# Shaping a minibinder against a bacterial thioesterase

The target, a thioesterase superfamily protein from Pseudomonadota: MILNDLKSVAEDLVQRPGSHAGCMVCGDDSLLGLKFQGGAEGVETRLRASRLWQGYDRILHGGMICSLLDAAMTHCLFRHGVEAMTADLQVRFLKPVPCDTELQLRATLLEQRRNLYRLSAELADDTGILARAEARFIQGVAA

The 73-residue starting minibinder: SYVWKIIVTVKNDNDDRREYFFEFPPPFRRRDPPSFRRALLLALLQLGDPAPAPGTDVRIRFFRVPADEEEEE

Here is the predicted structure of the unmutated complex.
Amino acid sequence: MILNDLKSVAEDLVQRPGSHAGCMVCGDDSLLGLKFQGGAEGVETRLRASRLWQGYDRILHGGMICSLLDAAMTHCLFRHGVEAMTADLQVRFLKPVPCDTELQLRATLLEQRRNLYRLSAELADDTGILARAEARFIQGVAA
Amino acid sequence: SYVWKIIVTVKNDNDDRREYFFEFPPPFRRRDPPSFRRALLLALLQLGDPAPAPGTDVRIRFFRVPADEEEEE
């Protein structure tokens, strides 16, 4: 994305908190290294899933799909200054997710009540939504 | 420290419903959020399918129990 100046580009990036430095999806040393960009109500990123993460026949493994959706929602919370843990995650699989194609991953905050946050996420390509998720996160549970 | 218990429920369009139960060792110390995602990935990889069929719902619930305060240790 091209912005009017470099300052605007830096402000659009969702900052990953240090507690996630070792994150398998977004950590500095992770195989995926995903970085999310912020919008008005959520976060998004684009990715090309490697065949290293396939299950069979160039289809992305279902476990990796769920991990991507969870990471998107987690980063949406980072954008709101919130660190919370997944309490539950529900994923609906709609179409097979091919490897080596361009995918878009996005998440948005649906609801907040005290320390409980409900979010949704979608993984899509040019044909439409391939999988979607809702999750509830609880802030302060780890402490 | 904590022991993670995870319940994975898989439900397809025919209302076939299966549950899988997982336990994980105490989470890595200061990196609890990444530890949750790792446990999630490991649990889902054990489902053994490259991707669930279209129309499948998967629900994952996470439970933490203190490892030294439960009789499971």

The binder's helix lay against the target's 62–74 helix and the loop around target C23. A binder loop then passed target Y56 and led into a strand that paired with target residues 87–93. All structures and outcomes here come from computation, and no affinity was measured. Each design changed the best sequence so far, called the parent, and replaced it only if the modelled interface improved. Residues belong to the binder unless marked as the target's.

## The helix and the paired strand

Design 1 made R37Y/P50S. R37 had formed a salt bridge with target D70 and a hydrogen bond with target T74, while P50 rested on target G55 and Y56. Predicted affinity was essentially unchanged. Y37 hydrogen-bonded to target D70 and lay against target C23 and M24, perhaps compensating for the lost salt bridge.

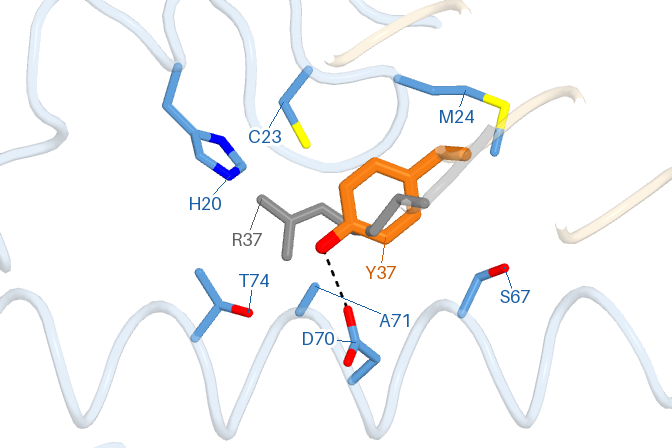
R37Y near target C23, D70 and T74, with the old side chain gray, the new one orange and target residues blue. Each close-up shows one of several predicted models, with close polar atoms joined by dashes; the text follows the consensus of the predictions, so the two can differ.

Design 2 combined R38H/I60R. R38 had only grazed target G22, whereas I60 met target L89 through both backbone and side chain. The modelled interface deteriorated sharply. No reliable binding arrangement emerged, possibly because arginine brought a charge into a hydrophobic contact.

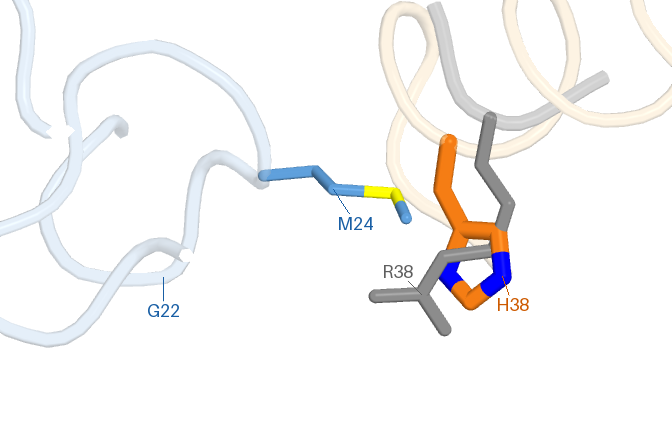
R38H beside target G22 and M24.

In design 3, D13Y/L44Y/I60L altered a salt bridge to target R92 and packing against target G63, C66 and L89. Predicted affinity held level. The bridge vanished, Y44 reached additional target residues including F93, and L60 preserved isoleucine's contacts, so gains may have offset losses.

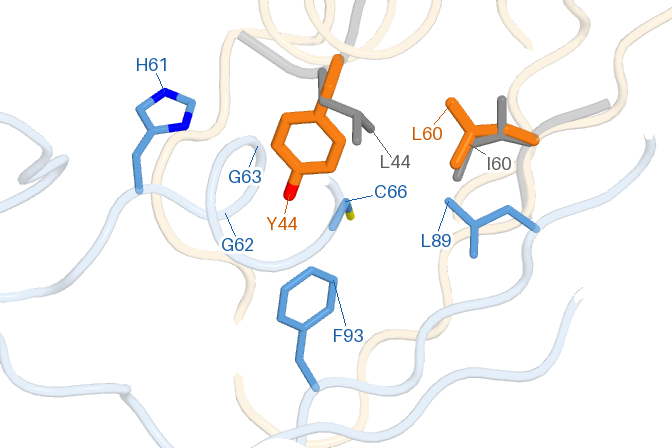
L44Y/I60L among target H61, C66, L89 and F93.

## The loops flanking the helix

Design 4 introduced R31L/A51V. R31 had lacked a stable partner, and A51 had brushed target I59, L60 and G62. The modelled interface improved, making this the parent. V51 settled against target G55, Y56 and I59, while L31 only skimmed target M85. Valine's added hydrophobic surface is a plausible cause, although neither change was tested alone.

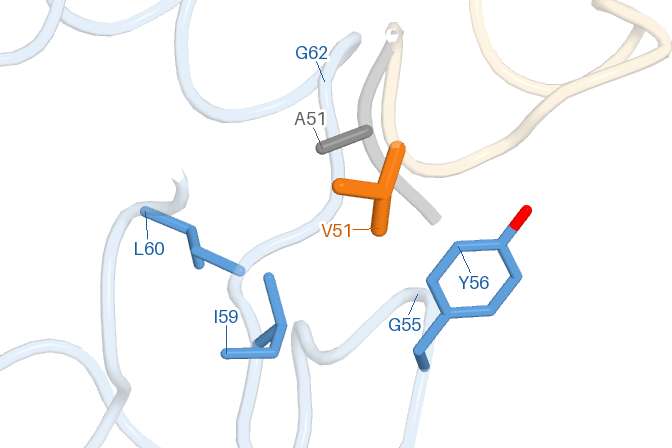
A51V beside target G55, Y56 and I59.

## The helix face and the strand edge

Design 5 made P34N/R37Y, replacing a proline against target S19, H20 and C23 and the arginine paired with target D70. Predicted affinity stayed about the same. N34 hydrogen-bonded to the backbone of target G22 and M24, and Y37 to target D70, apparently an even exchange.

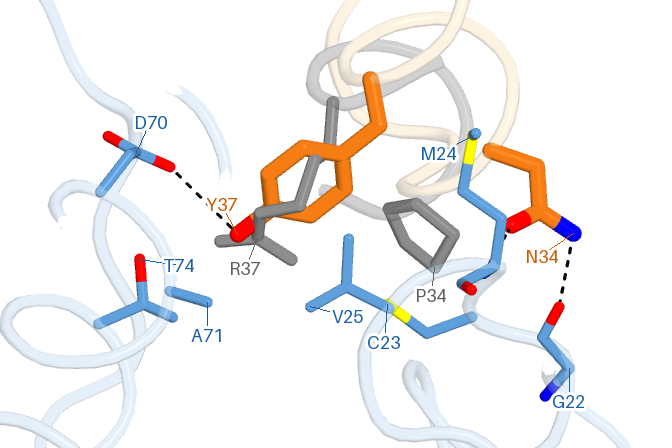
P34N/R37Y near target G22, M24 and D70.

Design 6 carried W4H/L41Q/I60T. W4 had touched target V141, L41 target M24, G63 and M64, and I60 target L89. Predicted affinity decreased. H4 lost its contact, Q41 retained only target M24, and T60 kept just its backbone bond, suggesting that the more polar side chains covered these surfaces poorly.

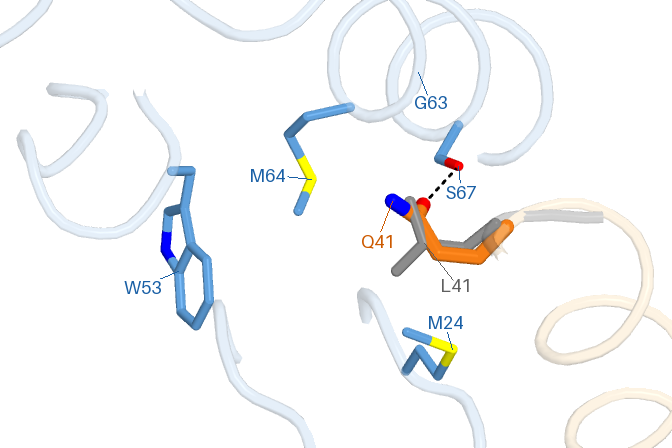
L41Q beside target M24, G63 and M64.

In design 7, P54V/V58F/R59H changed residues resting on target L94, F93 and Q90, respectively. The modelled interface was comparable to the parent's. Each replacement kept the same partners, which probably explains the tolerance.

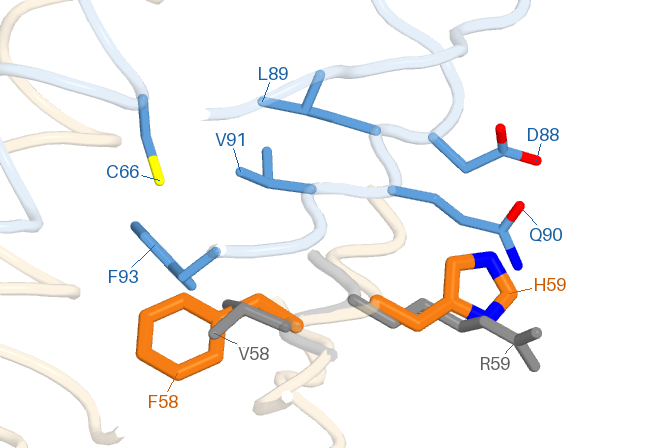
V58F/R59H along target Q90, V91 and F93.

Design 8 used L31E/R37F, altering a glancing contact with target M85 and the bonds to target D70 and T74. Predicted affinity hardly moved. E31 had no lasting partner, and F37 lay against target S67 alone. The contacts do not explain why losing those bonds cost so little.

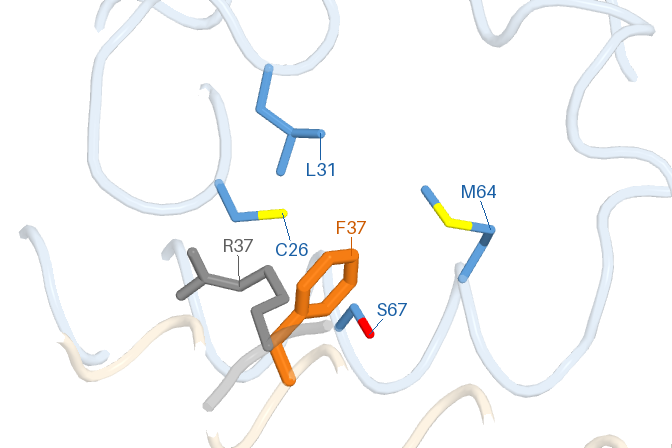
R37F near target M64 and S67, with the old binder superimposed on the new pose.

Design 9 joined R37Y/L45S/I60L, at positions whose partners had included target D70, H61 and L89, respectively. Predicted affinity increased, and all three changes passed into the parent. Y37 hydrogen-bonded to target D70 and packed against target C23, M24 and A71; S45 grazed target H61; L60 held target L89. R37Y and I60L had both appeared in neutral designs, so the gain may reflect L45S or the combination.

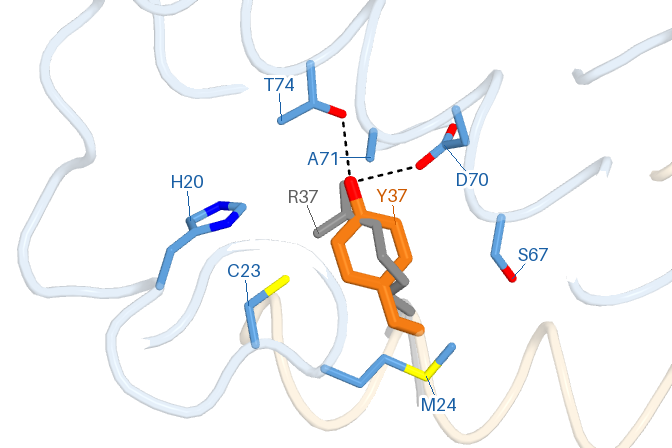
R37Y among target C23, M24, D70 and A71.

## Side chains along the strand

Design 10 made T56L/R59Y. T56 had bonded to target F93 through the backbone, and R59 had paired with target D88, close to the like charge of target R136. The modelled interface deteriorated. L56 added packing against target F93, but Y59 retained only target Q90. The lost salt bridge may have mattered; R59H had been tolerated in a parent that lacked it.

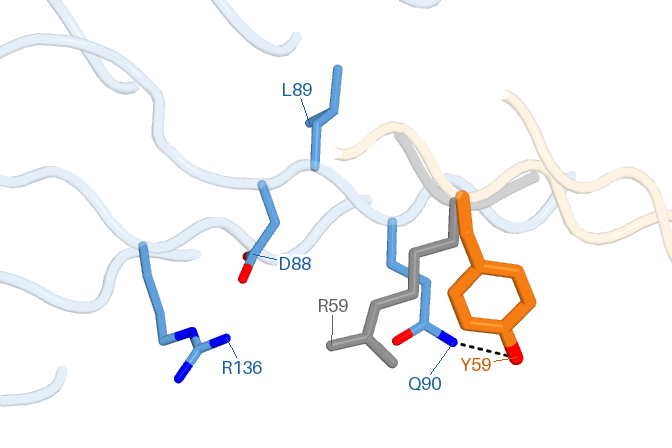
R59Y near target D88, Q90 and R136.

Design 11 introduced T56W/D57M/F62L. Next to T56, D57 had bonded to target Q90 and formed a salt bridge with target R92, while F62 rested on target T86. Predicted affinity decreased. W56 gained nothing, M57 lost both polar interactions, and L62 shifted its packing to target M85 and A87. Losing either the charge or the ring could have been responsible.

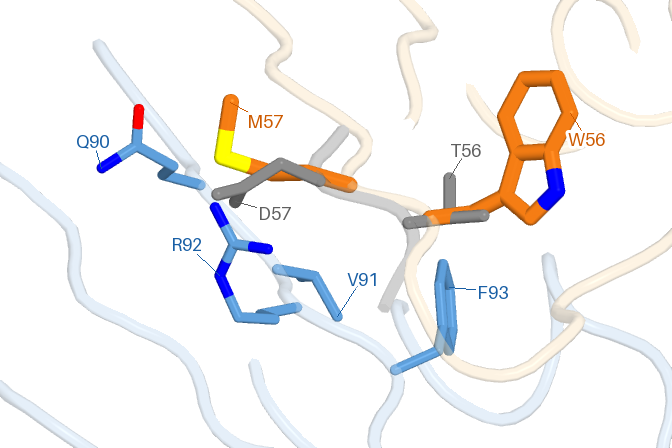
T56W/D57M beside target Q90, R92 and F93.

## The start of the helix

In design 12, P34R/F36I/P52A replaced residues lying against target G22, target D70 and T86, and target F93, respectively. The modelled interface deteriorated. R34 and I36 made only glancing contacts, A52 made no stable one, and P50 lost its backbone bond to target G62. Packing had probably loosened at both ends of the helix.

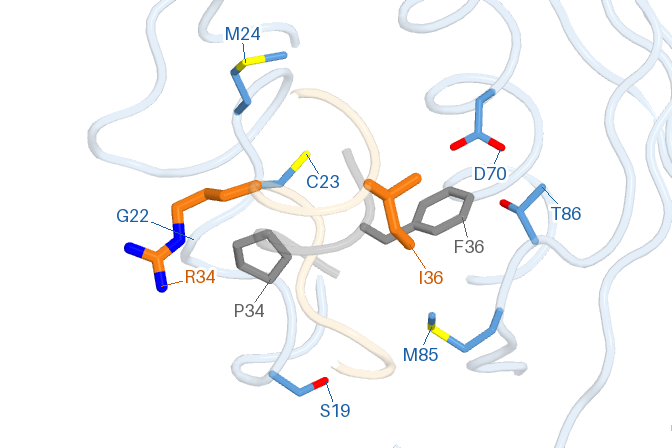
P34R/F36I near target G22, D70, M85 and T86.

Design 13 combined R30M/P34N. R30 had had no consistent partner, and P34 had rested on target G22. Predicted affinity increased, and this became the parent. M30 packed against target M85, while the N34 amide bonded to the backbone of target G22 and M24. Since P34N had appeared in a neutral design, the methionine contact may have contributed, though the parents differed.

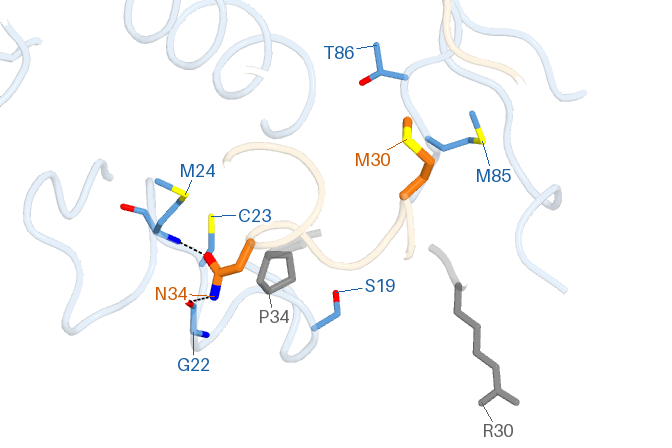
R30M/P34N beside target G22, M24 and M85.

## Packing across strand, loop and helix

Design 14 made T56A/F62V. T56 had bonded to the backbone of target F93, and F62 had covered target T86 and A87. Predicted affinity decreased. Both positions kept their backbone bonds, but V62 no longer reached target T86, and M30 left target M85. Valine may have been too small to stand in for the ring.

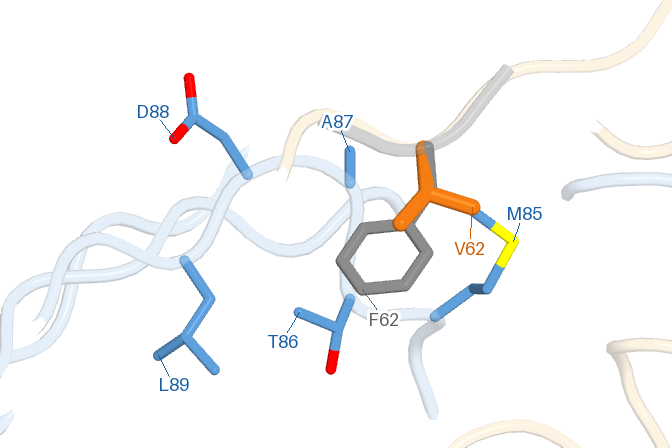
F62V beside target M85, T86 and A87.

Design 15 carried P50E/V51A. Both old residues had touched target G55 and Y56, and P50 had bonded to the backbone of target G62. The modelled interface held steady. E50 disengaged, but A51 found target F93, P52 reached target G62 and I65, and P54 met target K95, suggesting that the loop compensated by repacking.

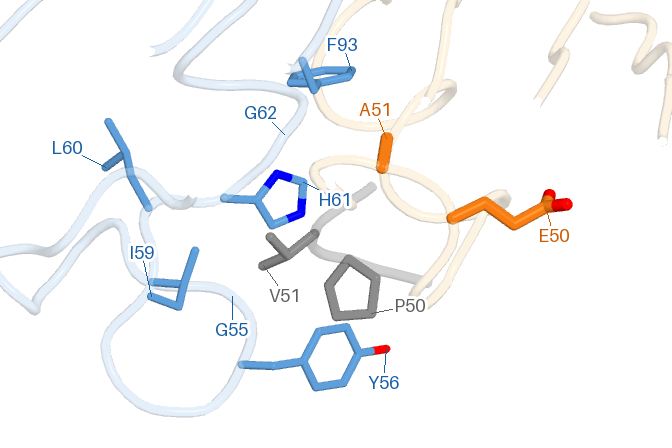
P50E/V51A near target Y56, G62 and F93.

In design 16, P33N/L41F replaced a proline against target H20 and C23 and a leucine against target G63 and M64. The modelled interface deteriorated. N33 hydrogen-bonded to target H20, F41 exchanged target M64 for H61, and Y37 lost a bond to the backbone of target A71. The bulkier ring may have nudged the helix aside.

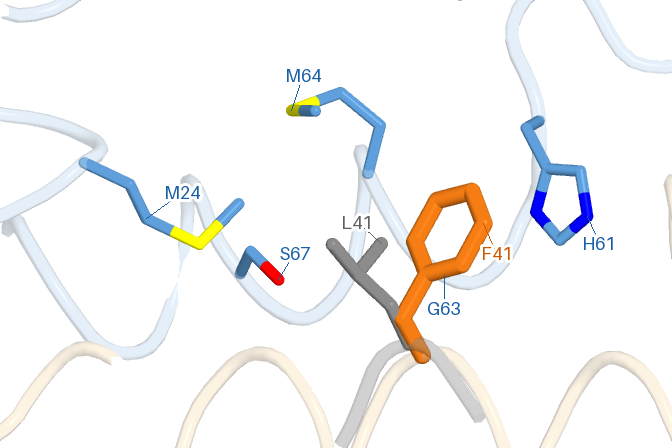
L41F among target H61, G63 and M64.

Design 17 joined F36I/L41F/T56A. F36 had touched target D70 and T86, L41 target G63 and M64, and T56 target F93. Predicted affinity decreased greatly. F41 touched more of the target, yet I36 lost target D70, and Y37 lost its hydrogen bonds to target D70 and A71. Shrinking one helix residue while enlarging another probably disturbed the tyrosine between them.

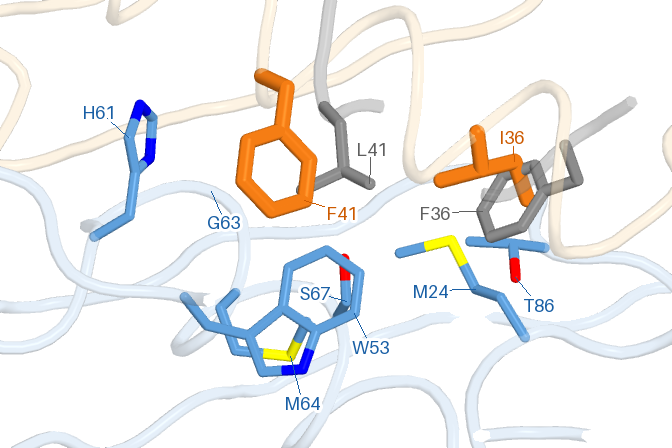
F36I/L41F near target M24, H61, M64 and T86.

Design 18 made P50V/L60S, where P50 had rested on target G55 and Y56 and L60 on target L89. The modelled interface deteriorated. V50 traded target Y56 for H61, and S60 kept only its backbone bond. Other replacements of P50 had been tolerated, so lost packing at position 60 is the likelier cause.

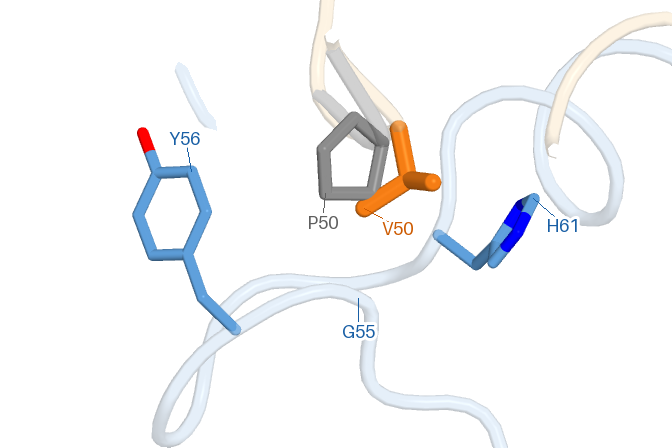
P50V beside target G55, Y56 and H61.

## The whole interface

Design 13 was the best overall, carrying R30M/R31L/P34N/R37Y/L45S/A51V/I60L. Its interface was confidently modelled and greatly improved over the start.

Its sequence: SYVWKIIVTVKNDNDDRREYFFEFPPPFRMLDPNSFYRALLLALSQLGDPVPAPGTDVRLRFFRVPADEEEEE

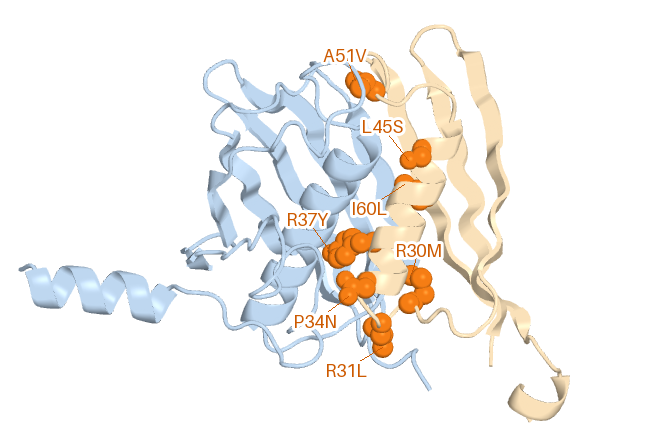
The final complex, with the target pale blue, the binder pale orange and side chains that differ from the start as orange spheres.

Because changes always came in groups, preferences at single positions remain inferences. On the helix, the predictions favored an aromatic F36 and leucine at 41, with L40 and L44 completing a hydrophobic face. Y37 combined packing with a hydrogen bond to target D70, although arginine and phenylalanine were also tolerated. Around this core, the favored designs placed hydrophobic M30 against target M85, V51 against target Y56 and I59, the N34 amide by the target's 22–24 backbone, and a small serine at 45 by target H61.

Along the strand, the predictions favored backbone pairing supported by leucine or isoleucine at 60, phenylalanine at 62, and D57 and R59 opposite target R92 and D88. They disfavored designs with polar or charged residues at 60, glutamine or phenylalanine at 41, or smaller aliphatic residues at 36 and 62. Every design that replaced T56 also had lower predicted affinity, even though its backbone bond survived.